# Minibinder design against a betaproteobacterial thioesterase domain

The target is a thioesterase domain-containing protein from Betaproteobacteria.

Target sequence: MDATSDQTLEQWQKKLSFLPYNRELDLRFGELTERGCILRLPYRPELIGDPESGALHVGAIAALVDTTFGYAVHRRLSERRGFATLDLRIEHLQRSTAGQDILCVGDCHKLTANVAFVRGSVYHDDPGAAIATGVGIYMFTGGATPMAARETE

Starting binder: SLILVYVVIRDKSGLTVFFLFDSEEDGLSDEEVVEEVMEEIESIVKNMPDPDDVKILVMVMVERDDETKYATIEDADIKKAEEFLEKIILN

Computed backbone of the complex, before any changes:
């Protein structure tokens, strides 16, 4: 009943892994959701930011959030449109646990003609026990009918 | 055959625009793929705050029969991005 969803996840993994930045981080699509996705960042020693605790560098967490939210937007649109990040805000709540992968959920919860709004969190097992949370705002290039065409100039 | 193109365009203000192309449209020649990708790149750049001061990253994968070719150009302007796409996609 859901064999199409398995193929769809594989196709998105191919689009993710095609990009060197995402391959370098070994990013994985964990799940396609109705309004976005869940990505996984496997734990790797070179991503440690605090050697004493083994916690991942906040830069790796930020990269995971940025990528997850971007693909959440791509998923929600299901189309070939350019978009720009207008705002991405991440609140780091606690350290990640050494040796454990992190997940990020991106939920494109509002989509207008020109703007997408995404929210999500970084976690090990429970998104409610977040390592970090984020909100993002994205503007589409080449939006609908330009309002400027109706202007007096 | 399958052609994937990923484009990242950044201007001096820090505005970054992402574009992903997948050539699953039927009937496009390789020349038409380059043309469609370049039309979108030019459209994006034209609408950016600093269109004369952009840096473009282009990544391409071309899969034909059993052969796959990957290529990347970094810090390109529009002209270099077009030359790169032509070289990689059109041979």
């Amino acid at each position: 009943m859901d064999a199409t969803s398995d193929q769809t996840l594989e196709q998105w993994q191919k689009k993710l892994s095609f990009l060197p930045y995402n391959r370098e981080l070994d990013l994985r699509f964990g799940e396609l959701t109705e309004r976005g996705c869940i990505l996984r960042l496997p734990y790797r020693p070179e991503l440690i930011g605090d050697p004493e605790s083994g916690a991942l560098h906040v830069g790796a967490i930020a990269a995971l959030v940025d990528t997850t939210f971007g693909y959440a937007v791509h998923r929600r649109l299901s189309e070939r449109r350019g978009f720009a990040t207008l705002d991405l805000r991440i609140e780091h709540l606690q350290r990640s646990t050494a040796g454990q992968d992190i997940l990020c959920v991106g939920d494109c919860h509002k989509l207008t003609a020109n703007v997408a709004f995404v929210r999500g969190s970084v976690y090990h097992d429970d998104p409610g026990a977040a390592i970090a949370t984020g909100v993002g705002i994205y503007m589409f290039t080449g939006g609908a009918t330009p309002m400027a065409a109706r202007e007096t100039e | 055959s399958l052609i994937l193109v990923y484009v990242v365009i950044r201007d001096k203000s820090g505005l970054t625009v992402f574009f992903l192309f997948d050539s699953e449209e039927d009937g496009l020649s390789d020349e038409e793929v380059v043309e469609e990708v370049m039309e979108e790149i030019e459209s994006i750049v034209k609408n950016m705050p600093d269109p004369d001061d952009v840096k473009i990253l282009v990544m391409v994968m071309v899969e034909r029969d059993d052969e796959t070719k990957y290529a990347t150009i970094e810090d390109a302007d529009i002209k270099k991005a077009e030359e790169f796409l032509e070289k990689i996609i059109l041979n």

All structures and binding effects here are computed estimates, and it would take experiments to confirm them.

## Charged side chains at the interface

When introduced into the starting binder, E63S is predicted to impair binding severely. Binder E63, on strand 3, forms a salt bridge with K14 on a target helix. With serine there, the complex has no reliable modelled arrangement. Serine is short and uncharged, so the likely cost is the loss of a partner for that lysine. The starting design remains the baseline.

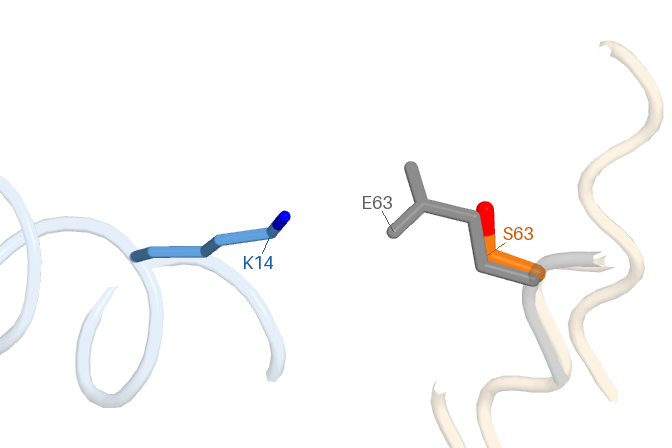
E63S near target K14, with the variant laid onto the earlier pose; the old side chain is gray, the new one orange and target residues blue. The close-ups each come from a single predicted structure, whose polar contacts are dashed; a bond that most other predictions lack is treated as absent in the text.

The next candidate carries D22Y, and it is predicted to underperform the baseline by a wide margin. Binder D22, on strand 2, lies against target K15 and forms a salt bridge with it, while its backbone hydrogen-bonds to target R80. The tyrosine variant cannot be placed on the target with confidence. A neutral ring is probably a poor substitute for a compact carboxylate beside K15, and the swap is dropped.

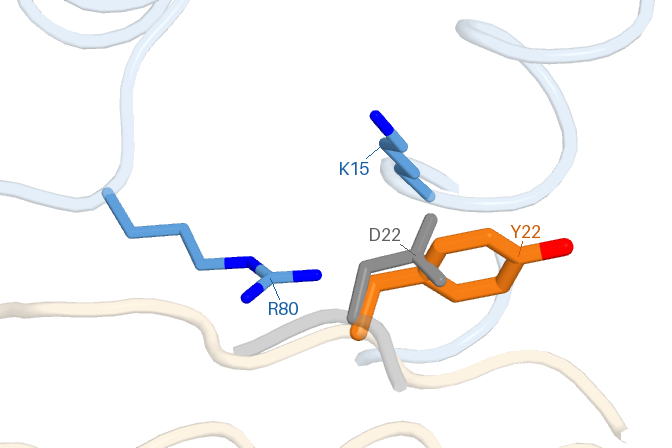
D22Y with target K15 and R80, the variant laid onto the earlier pose.

D26E is expected to improve binding. Binder D26, in the loop after strand 2, has no consistent contact with the target, whereas E26 just grazes target R80. Glutamate keeps the negative charge and reaches one carbon farther, which may bring it within useful range of the arginine, although the contact is faint. D26E joins the baseline.

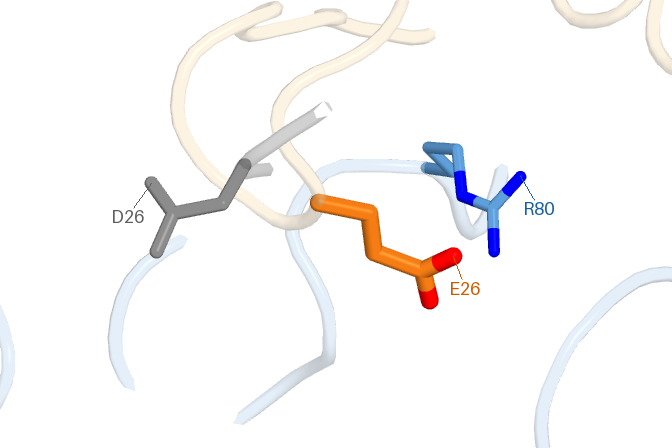
D26E beside target R80, with the old binder laid onto the new pose.

## The patch around target F18

Versus the baseline, the M61S variant is probably the weaker binder. Binder M61, on strand 3, rests against the ring of target F18, and serine still touches that ring. The difference presumably lies in the quality of the contact, since a small hydroxyl side chain covers an aromatic surface less well than a long, nonpolar methionine. M61 stays.

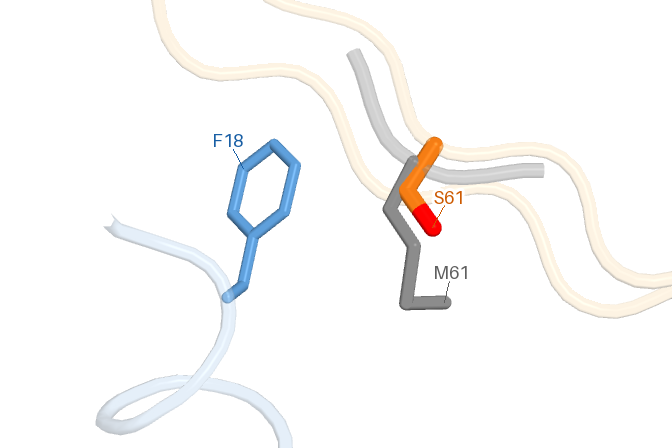
M61S next to target F18.

Introducing L20F strongly impairs predicted binding. Binder L20, on strand 2, sits among target K15, F18 and H74, and the phenylalanine variant yields no trustworthy pose. Both side chains are hydrophobic, which suggests a problem of shape: a broad, rigid ring may not suit a space that takes a branched leucine. The baseline keeps L20.

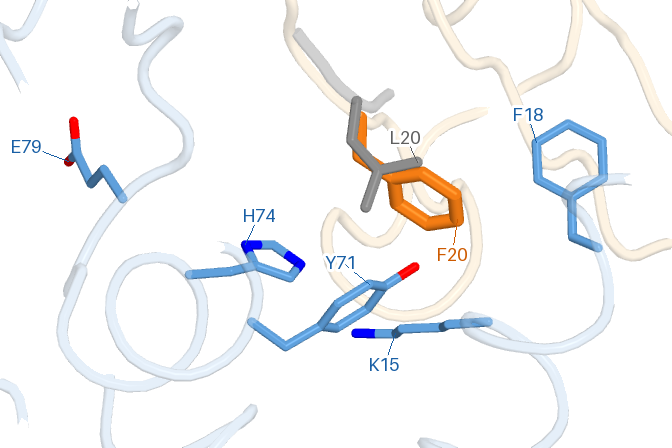
L20F with target K15, F18, Y71, H74 and E79.

## The loops on either side of binder strand 2

With T16P, the binder is predicted to outperform the baseline. Binder position 16, in the loop leading into strand 2, only brushes target F83, A84 and T85, whether it holds threonine or proline. The new contacts appear next door, where binder L15 settles against target A84 and L86. Proline restricts the backbone, so it may hold the loop in a shape that presents L15 to this nonpolar stretch of target strand. T16P is carried forward.

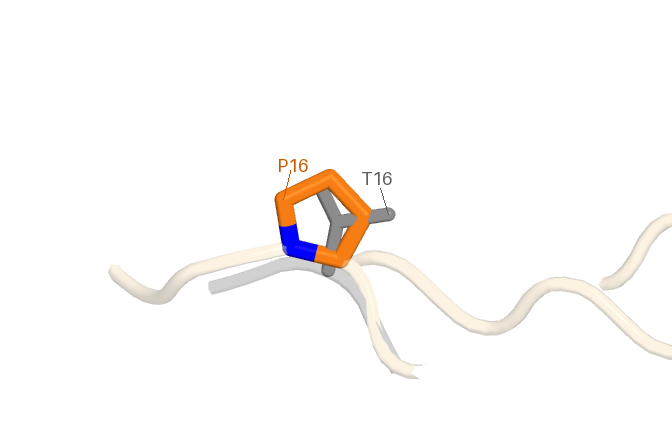
T16P, with no target residue close enough to be drawn.

E25Q is expected to strengthen binding. Binder E25, in the loop after strand 2, lies against target R80. Q25 instead rests on target Q7 and hydrogen-bonds to target K15. The amide is about the size of the carboxylate but can donate as well as accept hydrogen bonds. Removing a charge from this acidic loop may let it settle differently, though the contacts do not show which change matters most. E25Q enters the baseline.

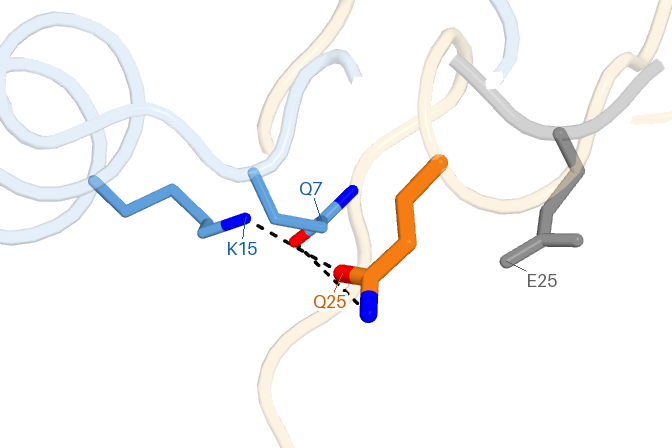
E25Q with target Q7 and K15, the old binder laid onto the new pose.

Versus the baseline, a candidate combining L20F and Q25E is probably a much weaker binder. Binder L20 now touches target Y71 as well as K15, F18 and H74, and F20 keeps all of these except Y71. The restored E25 forms a salt bridge with target K15 in place of the glutamine's hydrogen bond and its contact with Q7.

Elsewhere, binder L4 loses target K14, binder L15 loses target A84 and binder V17 loses target F83, while binder M59 gains target F18. The new salt bridge does not rescue the design, but this candidate alone cannot divide the blame between the swaps. Neither is kept.

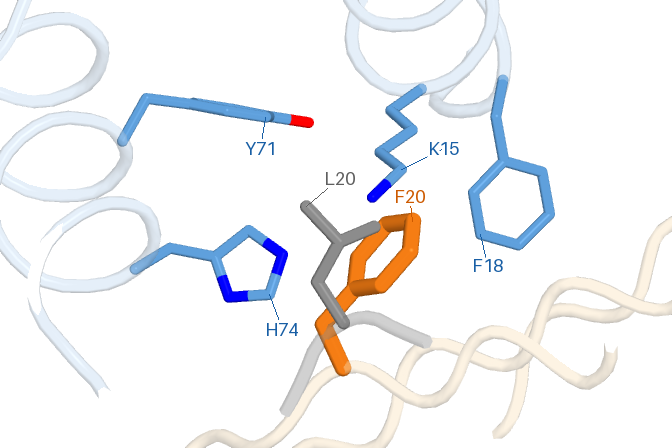
L20F in the double variant, with target K15, F18, Y71 and H74.

## Across the binder's sheet

When placed in the baseline, L4M is predicted to impair binding substantially. Binder L4, on strand 1, contacts target K14, K15 and F18, and so does methionine. Farther away, binder Q25 leaves target Q7, binder M59 leaves target L19, and binder E40 loses its hydrogen bond to the backbone of target G82. Binder Y70 picks up target R23. These scattered changes suggest that the longer, unbranched side chain shifts how the whole binder sits. L4 is retained.

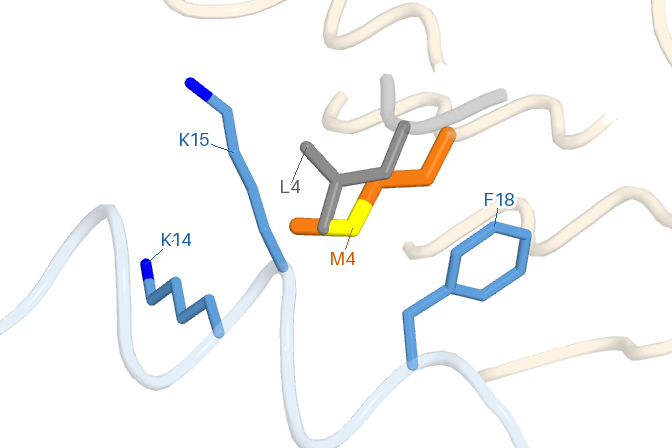
L4M against target K14, K15 and F18.

L20F is assessed alone on the current baseline, and the binder falls far short of it in predicted binding. Again the ring at binder position 20 keeps target K15, F18 and H74 but loses Y71. Binder L4, V17 and M59 lose target K14, F83 and L19, respectively. In exchange, M59 reaches target F18 and binder S43 hydrogen-bonds to the backbone of target G143.

L20F is thus enough to cause a large predicted loss without Q25E. The ring plausibly pushes neighbouring contacts out of place, and the baseline keeps leucine.

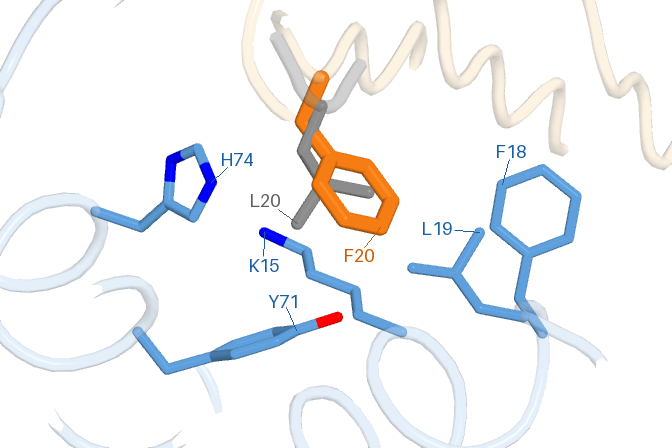
L20F with target K15, F18, L19, Y71 and H74.

K69I is expected to weaken binding sharply. Neither lysine nor isoleucine at binder position 69, on strand 4, makes lasting contact with the target. The only contact lost is the hydrogen bond from binder E40 to the target G82 backbone. The contacts do not explain so large a drop, and an effect on the binder's own structure is only a guess. K69 stays.

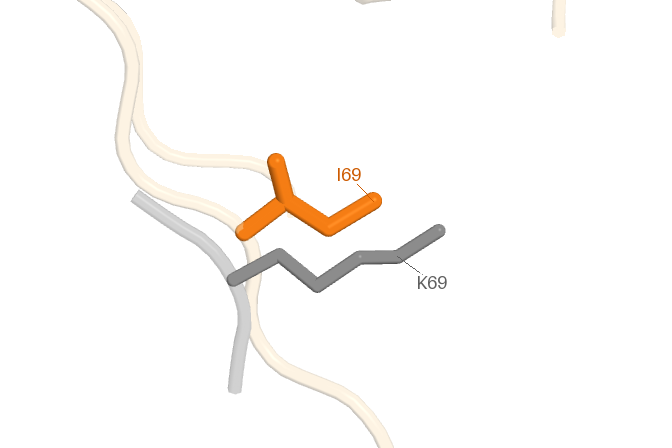
K69I, with no target residue near enough to be drawn.

## Binder helix 1, strand 2 and nearby loops

Versus the baseline, the E40M variant is probably about as good a binder. Binder E40, on helix 1, hydrogen-bonds to the backbone of target G82. Methionine gives that up and lies along target R80 and R81. Binder S43 also gains a hydrogen bond to the target G143 backbone, and binder I44 meets target T141. The gains seem to offset the loss, which implies that the G82 hydrogen bond is replaceable. With no clear advantage to the swap, the baseline keeps E40.

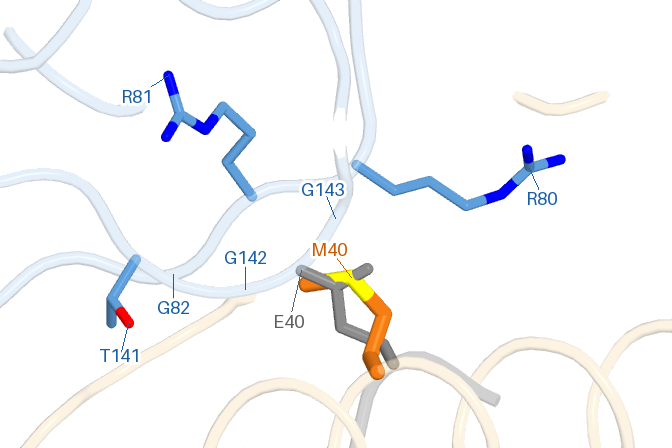
E40M with target R80, R81, G82, T141, G142 and G143.

Introducing D22P greatly impairs predicted binding. Binder D22 holds target K15 through close contact and a salt bridge, and with proline no dependable pose emerges. Proline lacks a backbone NH and may distort the strand. However, tyrosine has the same result here, so the simplest inference is that both swaps remove a needed negative charge. D22 is retained.

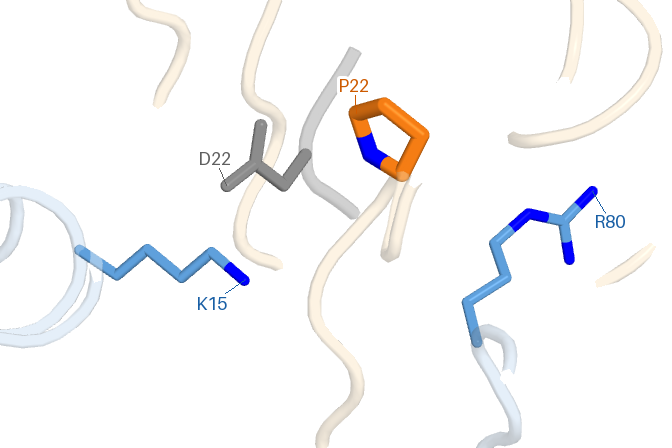
D22P with target K15 and R80.

With E24N, the binder is predicted to underperform the baseline badly. Binder position 24, in the loop after strand 2, only skims target Q11 with either side chain. Binder L15 loses target A84, while binder S43 gains the hydrogen bond to the target G143 backbone. Losing negative charge near a basic part of the target could matter, but E25Q helps in the same loop, and the contacts leave the result unexplained. The swap is discarded.

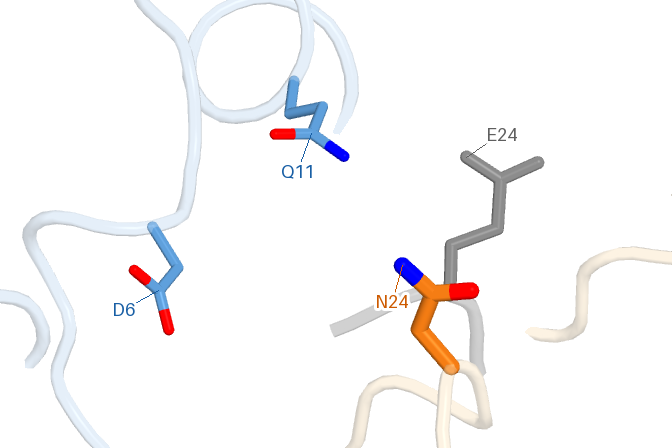
E24N with target D6 and Q11.

F19W is expected to weaken binding considerably. Binder F19, on strand 2, lightly touches target R81 and G82, and tryptophan presses more fully against both. Meanwhile, the hydrogen bonds from binder Q25 to target K15 and from binder E40 to target G82 disappear. The larger ring may gain its local contact at the expense of the overall fit along the target loop. F19 stays.

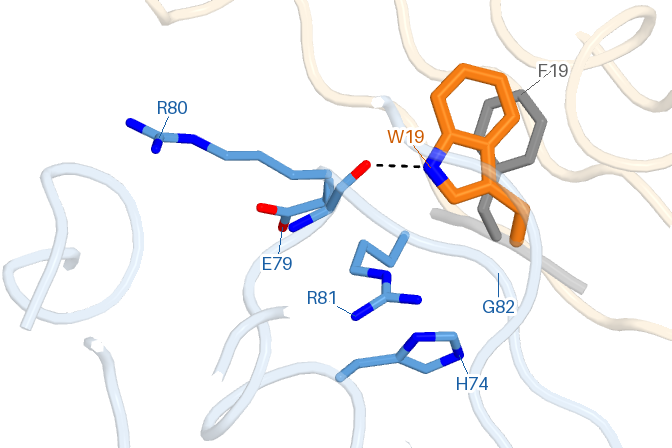
F19W with target H74, E79, R80, R81 and G82.

Versus the baseline, the variant with both F21L and D50N is probably the stronger binder. Binder F21, on strand 2, touches target R80 in the starting design but no longer does so consistently in the baseline. L21 does lie against R80, perhaps fitting the nonpolar stem of the arginine. Binder position 50, in a loop, has no regular target contact as either aspartate or asparagine.

Binder Q25 loses its hydrogen bond to target K15, so that bond appears dispensable. F21L makes the visible new contact, but neither swap is tested alone and the credit belongs to the pair. Both are kept.

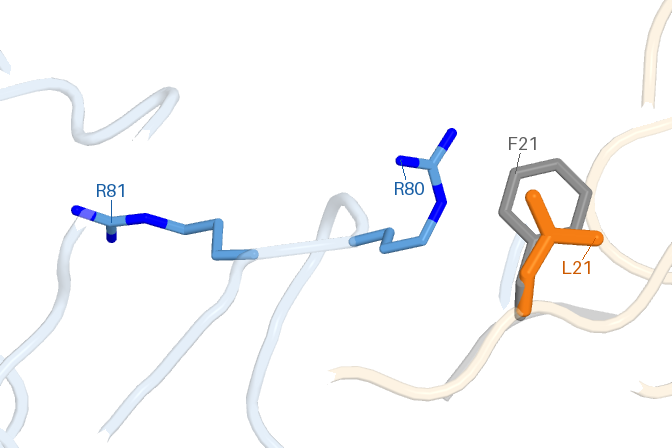
F21L with target R80 and R81.

## The resulting complex

The best design carries T16P, F21L, E25Q, D26E and D50N. It is predicted to bind far better than the starting binder, and its interface is modelled with confidence.

Final binder: SLILVYVVIRDKSGLPVFFLLDSEQEGLSDEEVVEEVMEEIESIVKNMPNPDDVKILVMVMVERDDETKYATIEDADIKKAEEFLEKIILN

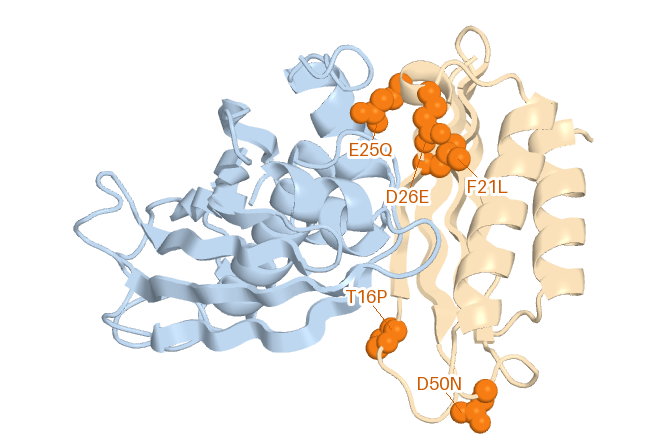
The whole final complex, with the target pale blue, the binder pale orange and the side chains that differ from the start shown as orange spheres.

## What this target wants

The predictions favor a nonpolar sheet face over target F18, L19 and P20, supplied by binder L4, Y6, L20, M59, M61 and Y70. Fit appears to matter as much as hydrophobicity. Leucine is preferred to methionine at binder position 4 and to phenylalanine at 20, and methionine is preferred to serine at 61.

Along the target's strand, the favored design pairs the backbone of binder F18 with target F83, with binder V17 alongside. It places binder L15 on target A84 and L86, apparently helped by proline at position 16.

The target's basic residues call for well-placed acids in these models: binder E63 for target K14, and binder D22 for target K15. Target R80 forms salt bridges with binder E26, E36 and E40 and is flanked by binder F19 and L21, although position 40 also tolerates methionine. Acids are not favored everywhere, since glutamine does better at binder position 25, beside target Q7.

The predictions argue against removing the carboxylates at binder positions 22 and 63, and against bulkier side chains at 19 and 20. They also favor keeping binder E24 and K69, whose replacement is costly even though they have little or no contact with the target.